Nanobody substitutions against a bacterial nucleoid-associated protein

The starting design is a 125-residue nanobody that sits across a strand and neighboring helices of its target, the bacterial nucleoid-associated protein SAMN05421813_10843. All structures and outcomes here are computed, and none is measured.

Target: MFDKLLQAQQMAEEIKKRLDNVSVSAEVEGGKISITSTANKRITGISIDPELLGSADQEELEELLVTAINKVLEHAENVSQTEMQAATRDMMGGLGGLFGNK

Starting nanobody: QVQLVESGGGLVQPGGSLRLSCAASGFTFDDYEMNWVRQPPGKGLEWVSDIEVGEGNKTYADSVEGRFTIIRDNDKKMVYLQMTSLKTEDTAVYYCARGAEGQGSRFDVSGYDYEGQGTQVTVSS

A model of the two together, with the target as the first chain:
């Protein structure tokens, strides 16, 4: 029992570390605003098209940024959940997927 | 039935650019996430990038973020990988892959369905 609990905790910690090496992004306004984050929800970059920066008023730009940030955070959460669920399924269903042969 | 045909590889110097293409047929392309995976010389397959259907969310390995861009064209049933600022570490055979299961791991590429022979990218002085 303790061996399985320790294994599950160690696997979850390893996946969380690997998610730092996965980059997600989201775009709004046809790509004129792009936000980049790790799959652990650490924002790493914001890109704004200079044309949009010159033409949009402050309120419009702020609303677009909120939308793009929330999209990228949702994307990061989905990626994290997918990886955790896949690891849990492999641990419960045996190791066939990890070895690739049956 | 499912066919994925990669092209666009070649020999390029460090700092150079290439654009890889993948032509898809034999399935409902619009309904699937599409992936690029690569196999460096003497190493196993590693995931590079994927692109969702719908909103087209893109996910990258950290090692290629900011240098590679994945693009899909549902009308032409094409996936592209635009590569810039290439490094010798990017040398590999690149494969286009369809996600065979909706819950596969990016850290375990054995769950991908890839049908082509890949395209060789060699980054060398």
């Amino acid at each position: 029992m303790f061996d399985k609990l320790l294994q599950a905790q160690q696997m979850a910690e390893e996946i969380k570390k690997r998610l730092d090496n996965v980059s997600v992004s989201a775009e709004v306004e046809g790509g004129k605003i792009s936000i980049t984050s790790t799959a652990n929800k650490r924002i790493t970059g914001i890109s704004i098209d200079p044309e949009l920066l010159g033409s949009a008023d402050q309120e419009e730009l702020e609303e677009l940024l909120v939308t793009a940030i929330n999209k990228v955070l949702e994307h990061a959460e989905n990626v994290s959940q997918t990886e955790m669920q896949a690891a849990t399924r492999d641990m419960m269903g045996g190791l066939g997927g990890l070895f690739g042969n049956k | 039935q499912v066919q994925l045909v990669e092209s666009g590889g070649g020999l390029v110097q460090p700092g150079g650019s290439l654009r890889l293409s993948c032509a898809a047929s034999g399935f409902t392309f619009d309904d699937y996430e599409m992936n690029w995976v690569r196999q460096p010389p003497g190493k196993g397959l590693e995931w590079v990038s994927d692109i969702e259907v719908g909103e087209g969310n893109k996910t990258y390995a950290d090692s290629v973020e900011g240098r590679f861009t994945i693009i899909r064209d549902n009308d032409k049933k094409m996936v592209y990988l635009q590569m810039t600022s290439l490094k010798t570490e990017d040398t590999a055979v690149y494969y286009c892959a369809r996600g065979a299961e909706g819950q596969g791991s990016r850290f375990d590429v054995s769950g991908y369905d890839y049908e082509g022979q890949g395209t060789q990218v060699t980054v060398s002085s």

Numbering is sequential along each chain, with no antibody scheme. Binder K58, Y60 and D62 form backbone hydrogen bonds with target S25, S23 and N21. Binder W47 rests on target V22, and binder E65 on S23 and T36, while binder N57 and T59 meet the helical H75. In the binder's CDR3 loop, Q103 bonds to target R89, S105 and R106 bond to E83, F107 lies against R18, V22 and E83, and D108 sits near the like-charged D90. Each trial modifies the best design so far, called the template.

What does R106→N do in CDR3?

Prediction: It underperforms the template by a wide margin in silico. The arginine makes a salt bridge and a backbone hydrogen bond with target E83, whereas the variant has no reliable placement. Short, neutral asparagine probably cannot replace that charge pairing.

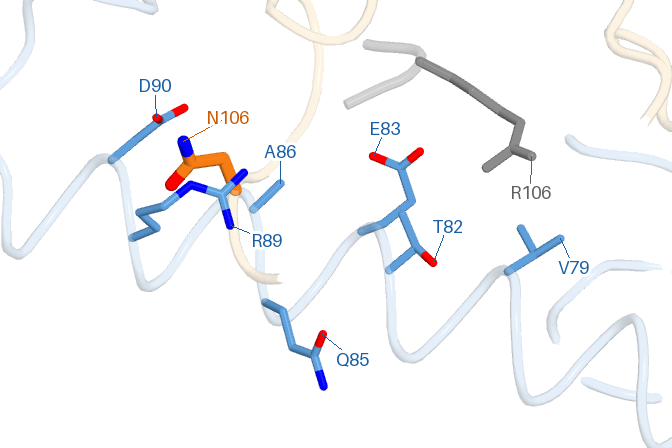
R106→N overlaid on the template's pose near target V79, E83 and A86, with the old side chain gray, the new one orange and target residues blue. In every panel, a dashed line is a polar contact in that particular model; the text follows the consensus of the predictions, so the two can differ.

How does N57→S + K58→N fare at the end of CDR2?

Prediction: The pair is computed to be highly unfavorable. In the template, N57 leans on target H75 and the K58 backbone pairs with target S25; afterwards, the docking is uncertain. Serine may cover too little of H75, but the two effects cannot be separated.

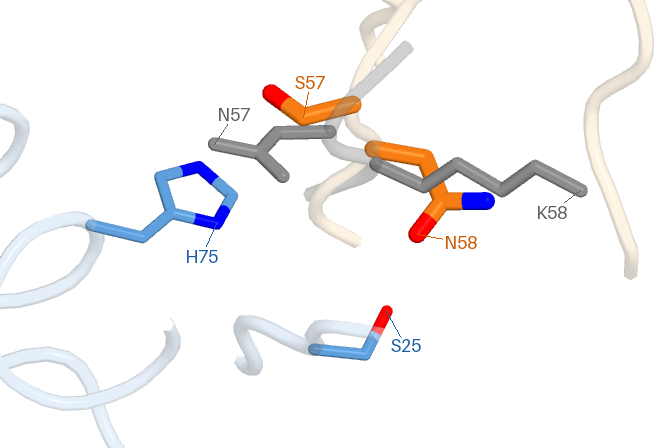
N57→S + K58→N on the template's pose, with target S25 and H75.

What follows from E55→Q, which removes a charge from CDR2?

Prediction: This is expected to be severely damaging. E55 has no lasting contact with the target, yet the glutamine variant finds no dependable pose. The contacts do not explain why.

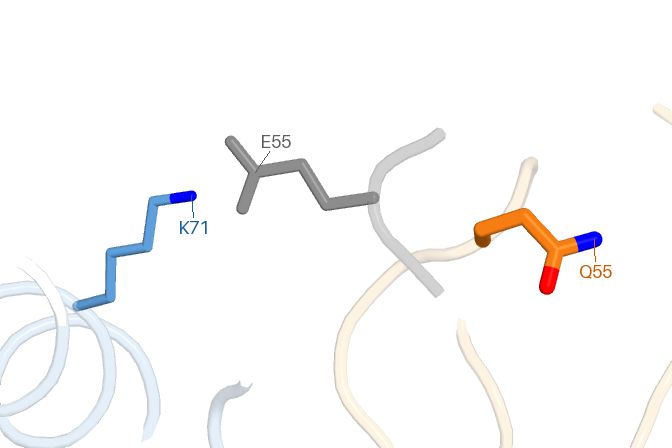
E55→Q superimposed on the template, near target K71.

What about Q103→Y in CDR3?

Prediction: The variant outperforms the starting design in silico and becomes the template. Glutamine has a backbone hydrogen bond with target R89, which tyrosine only grazes. An aromatic ring can lie favorably against arginine, although so faint a contact does not establish the cause.

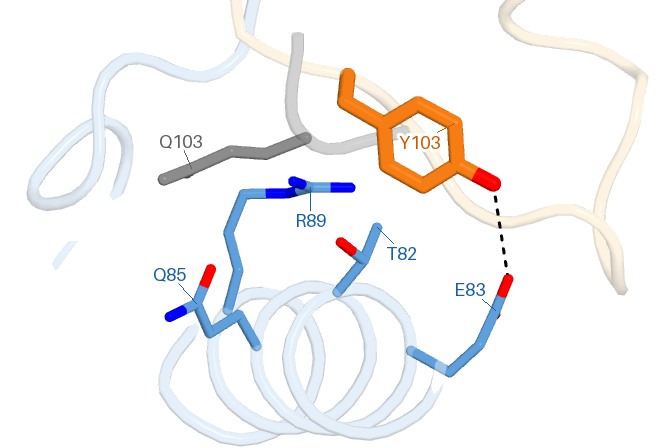
Q103→Y beside target T82, Q85 and R89.

How does a ring fare at the binder's arginine, with R106→F?

Prediction: Heavy damage is predicted. R106 lies against target V79 in this template, alongside its bonds to E83, and the variant cannot be placed with confidence. Phenylalanine offers bulk but no positive charge, which the acidic E83 appears to call for.

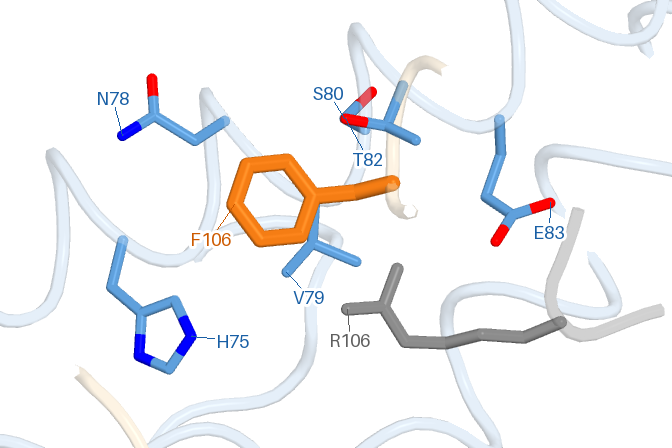
R106→F on the template's pose, near target V79, T82 and E83.

What happens when neighbors change together, as R106→F + F107→E?

Prediction: The combination underperforms badly in silico. It replaces both the salt bridge partner of target E83 and the ring covering R18, V22 and E83, and no convincing complex emerges. Since R106→F is very unfavorable alone, this says little about the glutamate.

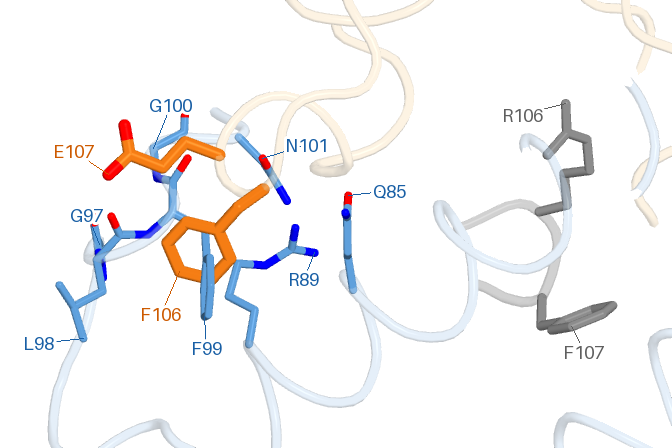
R106→F + F107→E overlaid on the template, with target Q85, R89 and F99.

What comes of K58→R + E101→D, which preserves both charges?

Prediction: Together they are computed to be favorable, and both enter the template. By now K58 only brushes target S23, V24, S25 and H75, and arginine brushes H75 alone. Neither acid at CDR3 position 101 holds a steady contact. The gain is unexplained and cannot be assigned to either substitution.

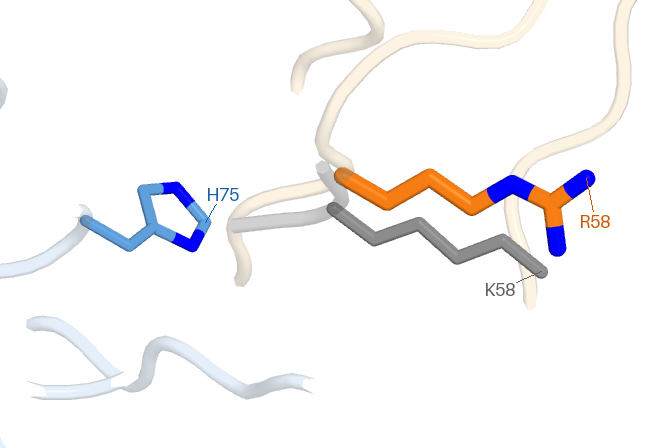
K58→R beside target H75.

How does the design respond to S105→N in CDR3?

Prediction: The substitution is computed to be strongly unfavorable. Serine hydrogen-bonds to target E83, while the asparagine variant has no settled position. An amide can also donate a hydrogen bond, so the difficulty may be its greater size or different geometry.

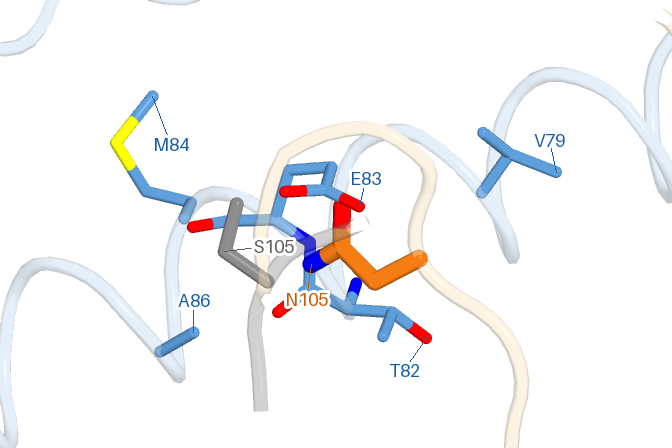
S105→N on the template's pose, near target T82, E83 and A86.

What is the effect of N57→W in CDR2?

Prediction: It is predicted to be advantageous and is carried forward. Asparagine touches only target H75, whereas tryptophan spreads over E74, H75 and N78, plausibly because its broad ring can span a helical turn. The pose also shifts: binder G102 gains a backbone hydrogen bond with target R89, and binder F107 reaches I15 and L19. Some of the benefit may therefore arise in CDR3.

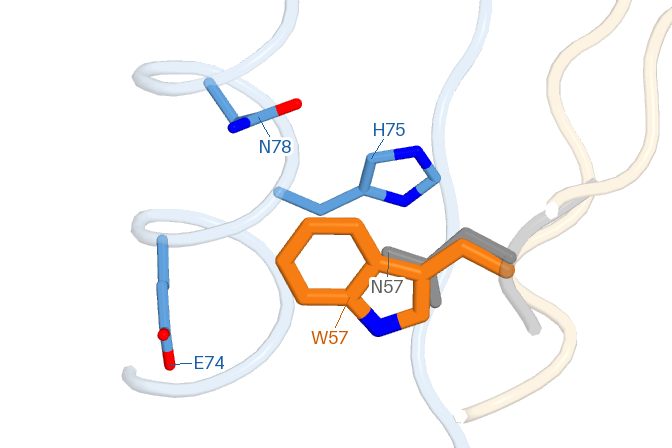
N57→W with target E74, H75 and N78.

What if CDR3 trades an acid for a hydrophobic residue, through D101→L?

Prediction: The variant underperforms in silico. Neither residue steadily engages the target, but binder R106 loses its packing against V79 and E83, and binder F107 loses I15. Position 101 may influence how the loop presents these side chains.

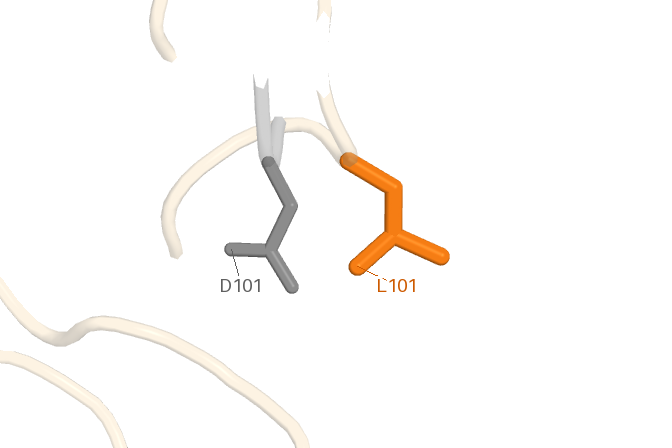
D101→L, with no target residue near enough to be drawn.

How does F107→R compare with the template?

Prediction: It is computed to be very unfavorable. Phenylalanine now nestles among target I15, R18, L19, V22 and E83; with arginine, the placement becomes unreliable. This largely nonpolar patch probably suits a ring better than a charged group, especially a positive one near R18.

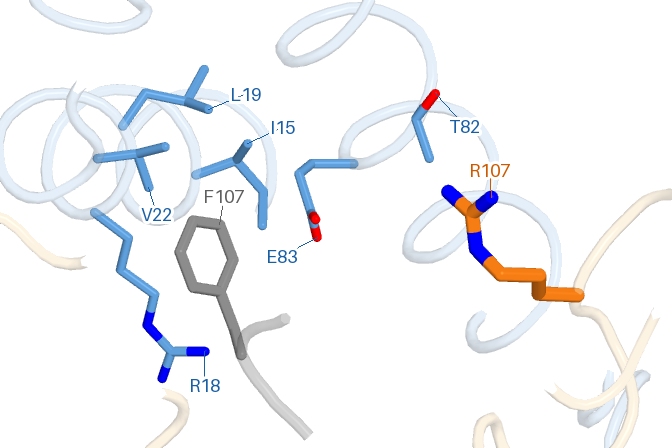
F107→R overlaid on the template, among target I15, R18, L19, V22 and E83.

And F107→Y, which adds a hydroxyl to the ring?

Prediction: Severe damage is predicted here too. No trustworthy pose remains to preserve the phenylalanine's contacts around target I15, L19 and V22. Being aromatic is apparently insufficient, and the site may lack room or a bonding partner for the hydroxyl.

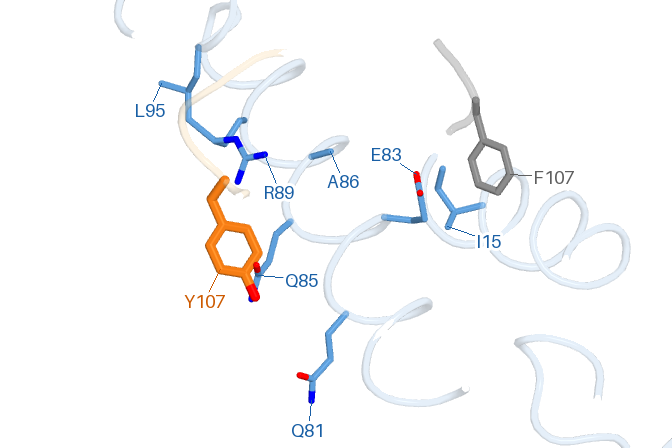
F107→Y on the template's pose, with target I15, E83, A86 and R89.

What does E33→T + G111→Y do across CDR1 and CDR3?

Prediction: This pair underperforms the template in silico. Neither position keeps a target contact before or after. However, binder G102 loses its bond to target R89, and binder R106 its packing on V79 and E83, suggesting an indirect change in loop shape.

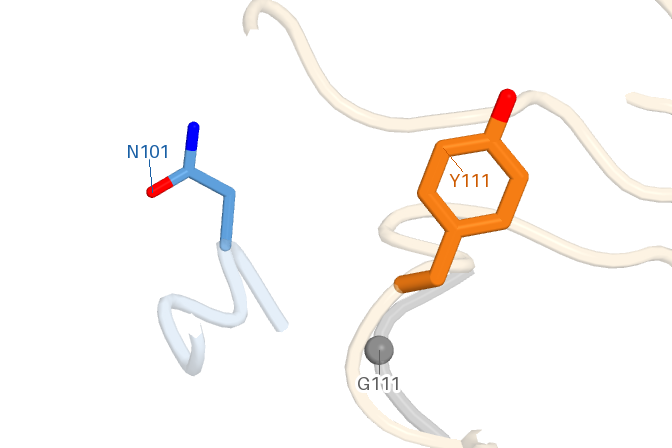
G111→Y from the paired substitution, near target N101.

Where does R58→L + R106→F leave the design?

Prediction: It underperforms greatly in silico. R58 only skims target S25 and H75, while R106 rests on V79 and pairs with E83. The variant has no well-defined docking. Losing R106 could account for this, given the earlier trials, so the leucine's own effect is unknown.

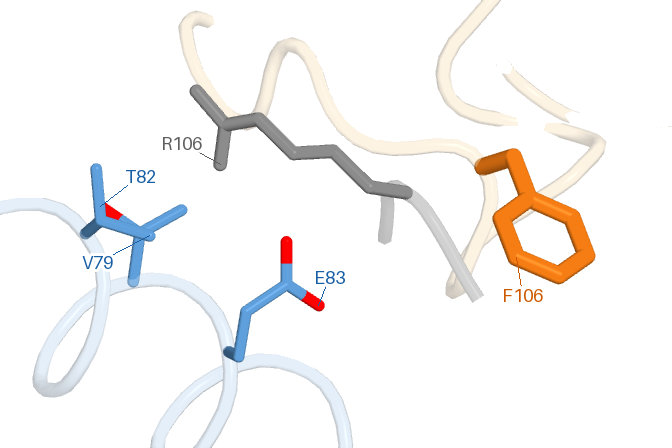
R106→F from this pair, superimposed on the template beside target V79, T82 and E83.

What does G111→Y do by itself?

Prediction: Alone, it is computed to be highly unfavorable. Position 111 still makes no steady contact, and binder G102 and R106 lose the same interactions as in the paired trial. Glycine may permit a loop conformation that tyrosine hinders. E33→T seems to soften the damage, though the contacts do not show how.

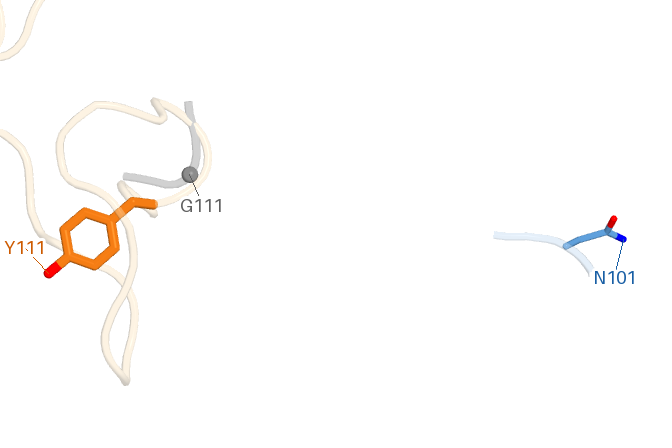
G111→Y alone, near target N101.

How does F107→E fare as a single substitution?

Prediction: It is expected to be very damaging. The ring's contacts with target I15, R18, L19, V22 and E83 give way to an uncertain pose. Burying a carboxylate there is probably costly, and E83 may repel it. Both charges thus fare poorly, consistent with a preference for a nonpolar side chain.

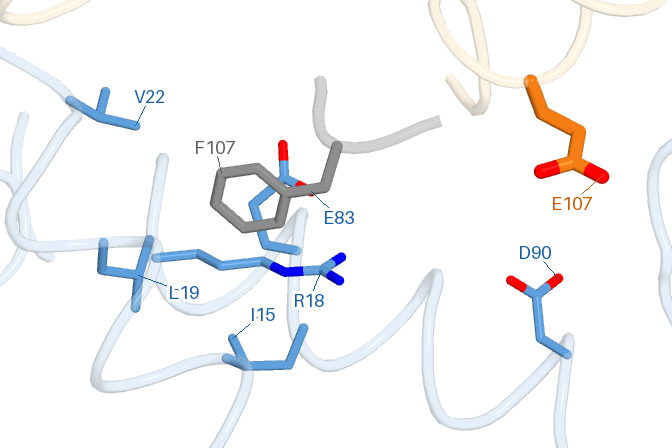
F107→E on the template's pose, among target I15, R18, L19, V22 and E83.

What results from G104→Y + F107→D within CDR3?

Prediction: The computed effect is strongly unfavorable. G104 lightly touches target T82, A86 and R89, and F107 occupies the nonpolar patch; the variant cannot be positioned reliably. Tyrosine may crowd the helix and aspartate may suit the patch poorly, but neither is tested alone.

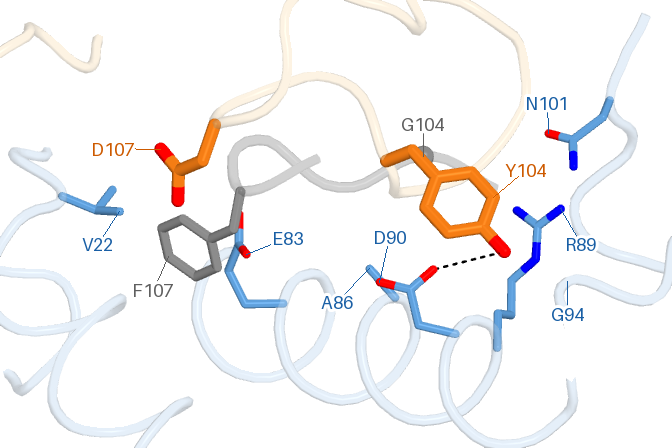
G104→Y + F107→D with target V22, E83, A86 and R89.

What about T59→R, just beyond CDR2?

Prediction: In silico, it underperforms by a large margin. Threonine hydrogen-bonds to target H75, and with arginine no clear binding arrangement appears. The long, charged side chain may not fit where the target's strand and helix meet.

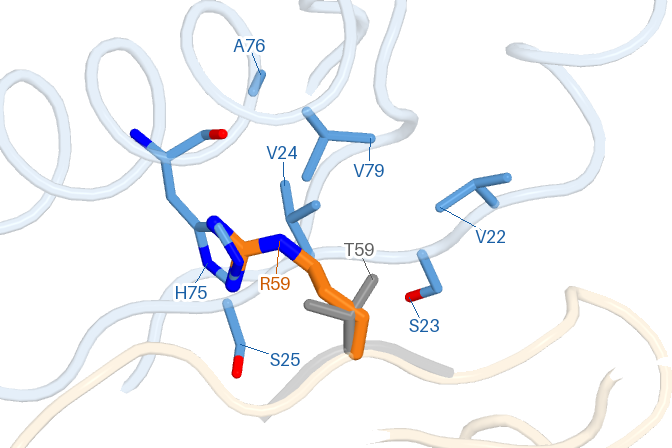
T59→R overlaid on the template, near target V24, H75 and V79.

How does CDR3 take G102→D?

Prediction: The substitution is predicted to be severely damaging. Glycine makes a backbone hydrogen bond with target R89, and the aspartate variant lacks a credible pose. Although an acid might attract arginine, glycine's backbone freedom may matter more here.

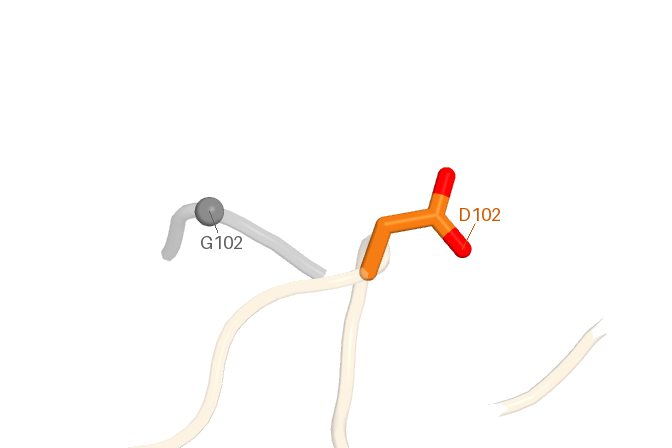
G102→D, with no target residue within drawing range.

The best design overall carries N57→W + K58→R + E101→D + Q103→Y. It far outperforms the start in silico, and its interface is predicted with moderate confidence.

Final nanobody: QVQLVESGGGLVQPGGSLRLSCAASGFTFDDYEMNWVRQPPGKGLEWVSDIEVGEGWRTYADSVEGRFTIIRDNDKKMVYLQMTSLKTEDTAVYYCARGADGYGSRFDVSGYDYEGQGTQVTVSS

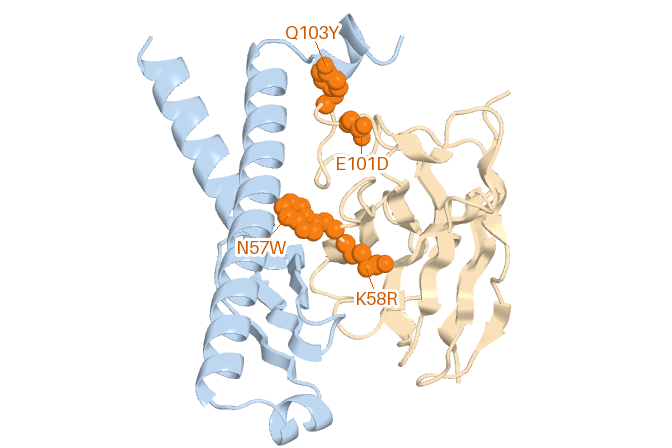
The whole final complex, with the target pale blue, the binder pale orange and the side chains that differ from the start as orange spheres.

What does this target want from a binder? In CDR3, the predictions favor phenylalanine at 107 against the patch around target I15, L19 and V22, with a small hydrogen-bonding serine at 105 and a positive arginine at 106 facing target E83. They also favor tyrosine at 103, which in the final model lies against target R89 and shares a backbone hydrogen bond with it.

Around CDR2, they favor a broad aromatic side chain at 57 over target E74, H75 and N78, and a compact threonine at 59 bonding to H75. Binder W47, Y60, D62 and E65 retain their contacts around the target's strands, though no trial tests them. Binder R58 and D101 are favored as a pair.

The predictions argue against adding charge or a hydroxyl at binder position 107, removing the charge at 106, enlarging 59 or 105, or replacing the glycines at 102 and 111 with the bulkier residues tried. They also favor keeping the binder's acids at 55 and 101, even though neither steadily touches the target.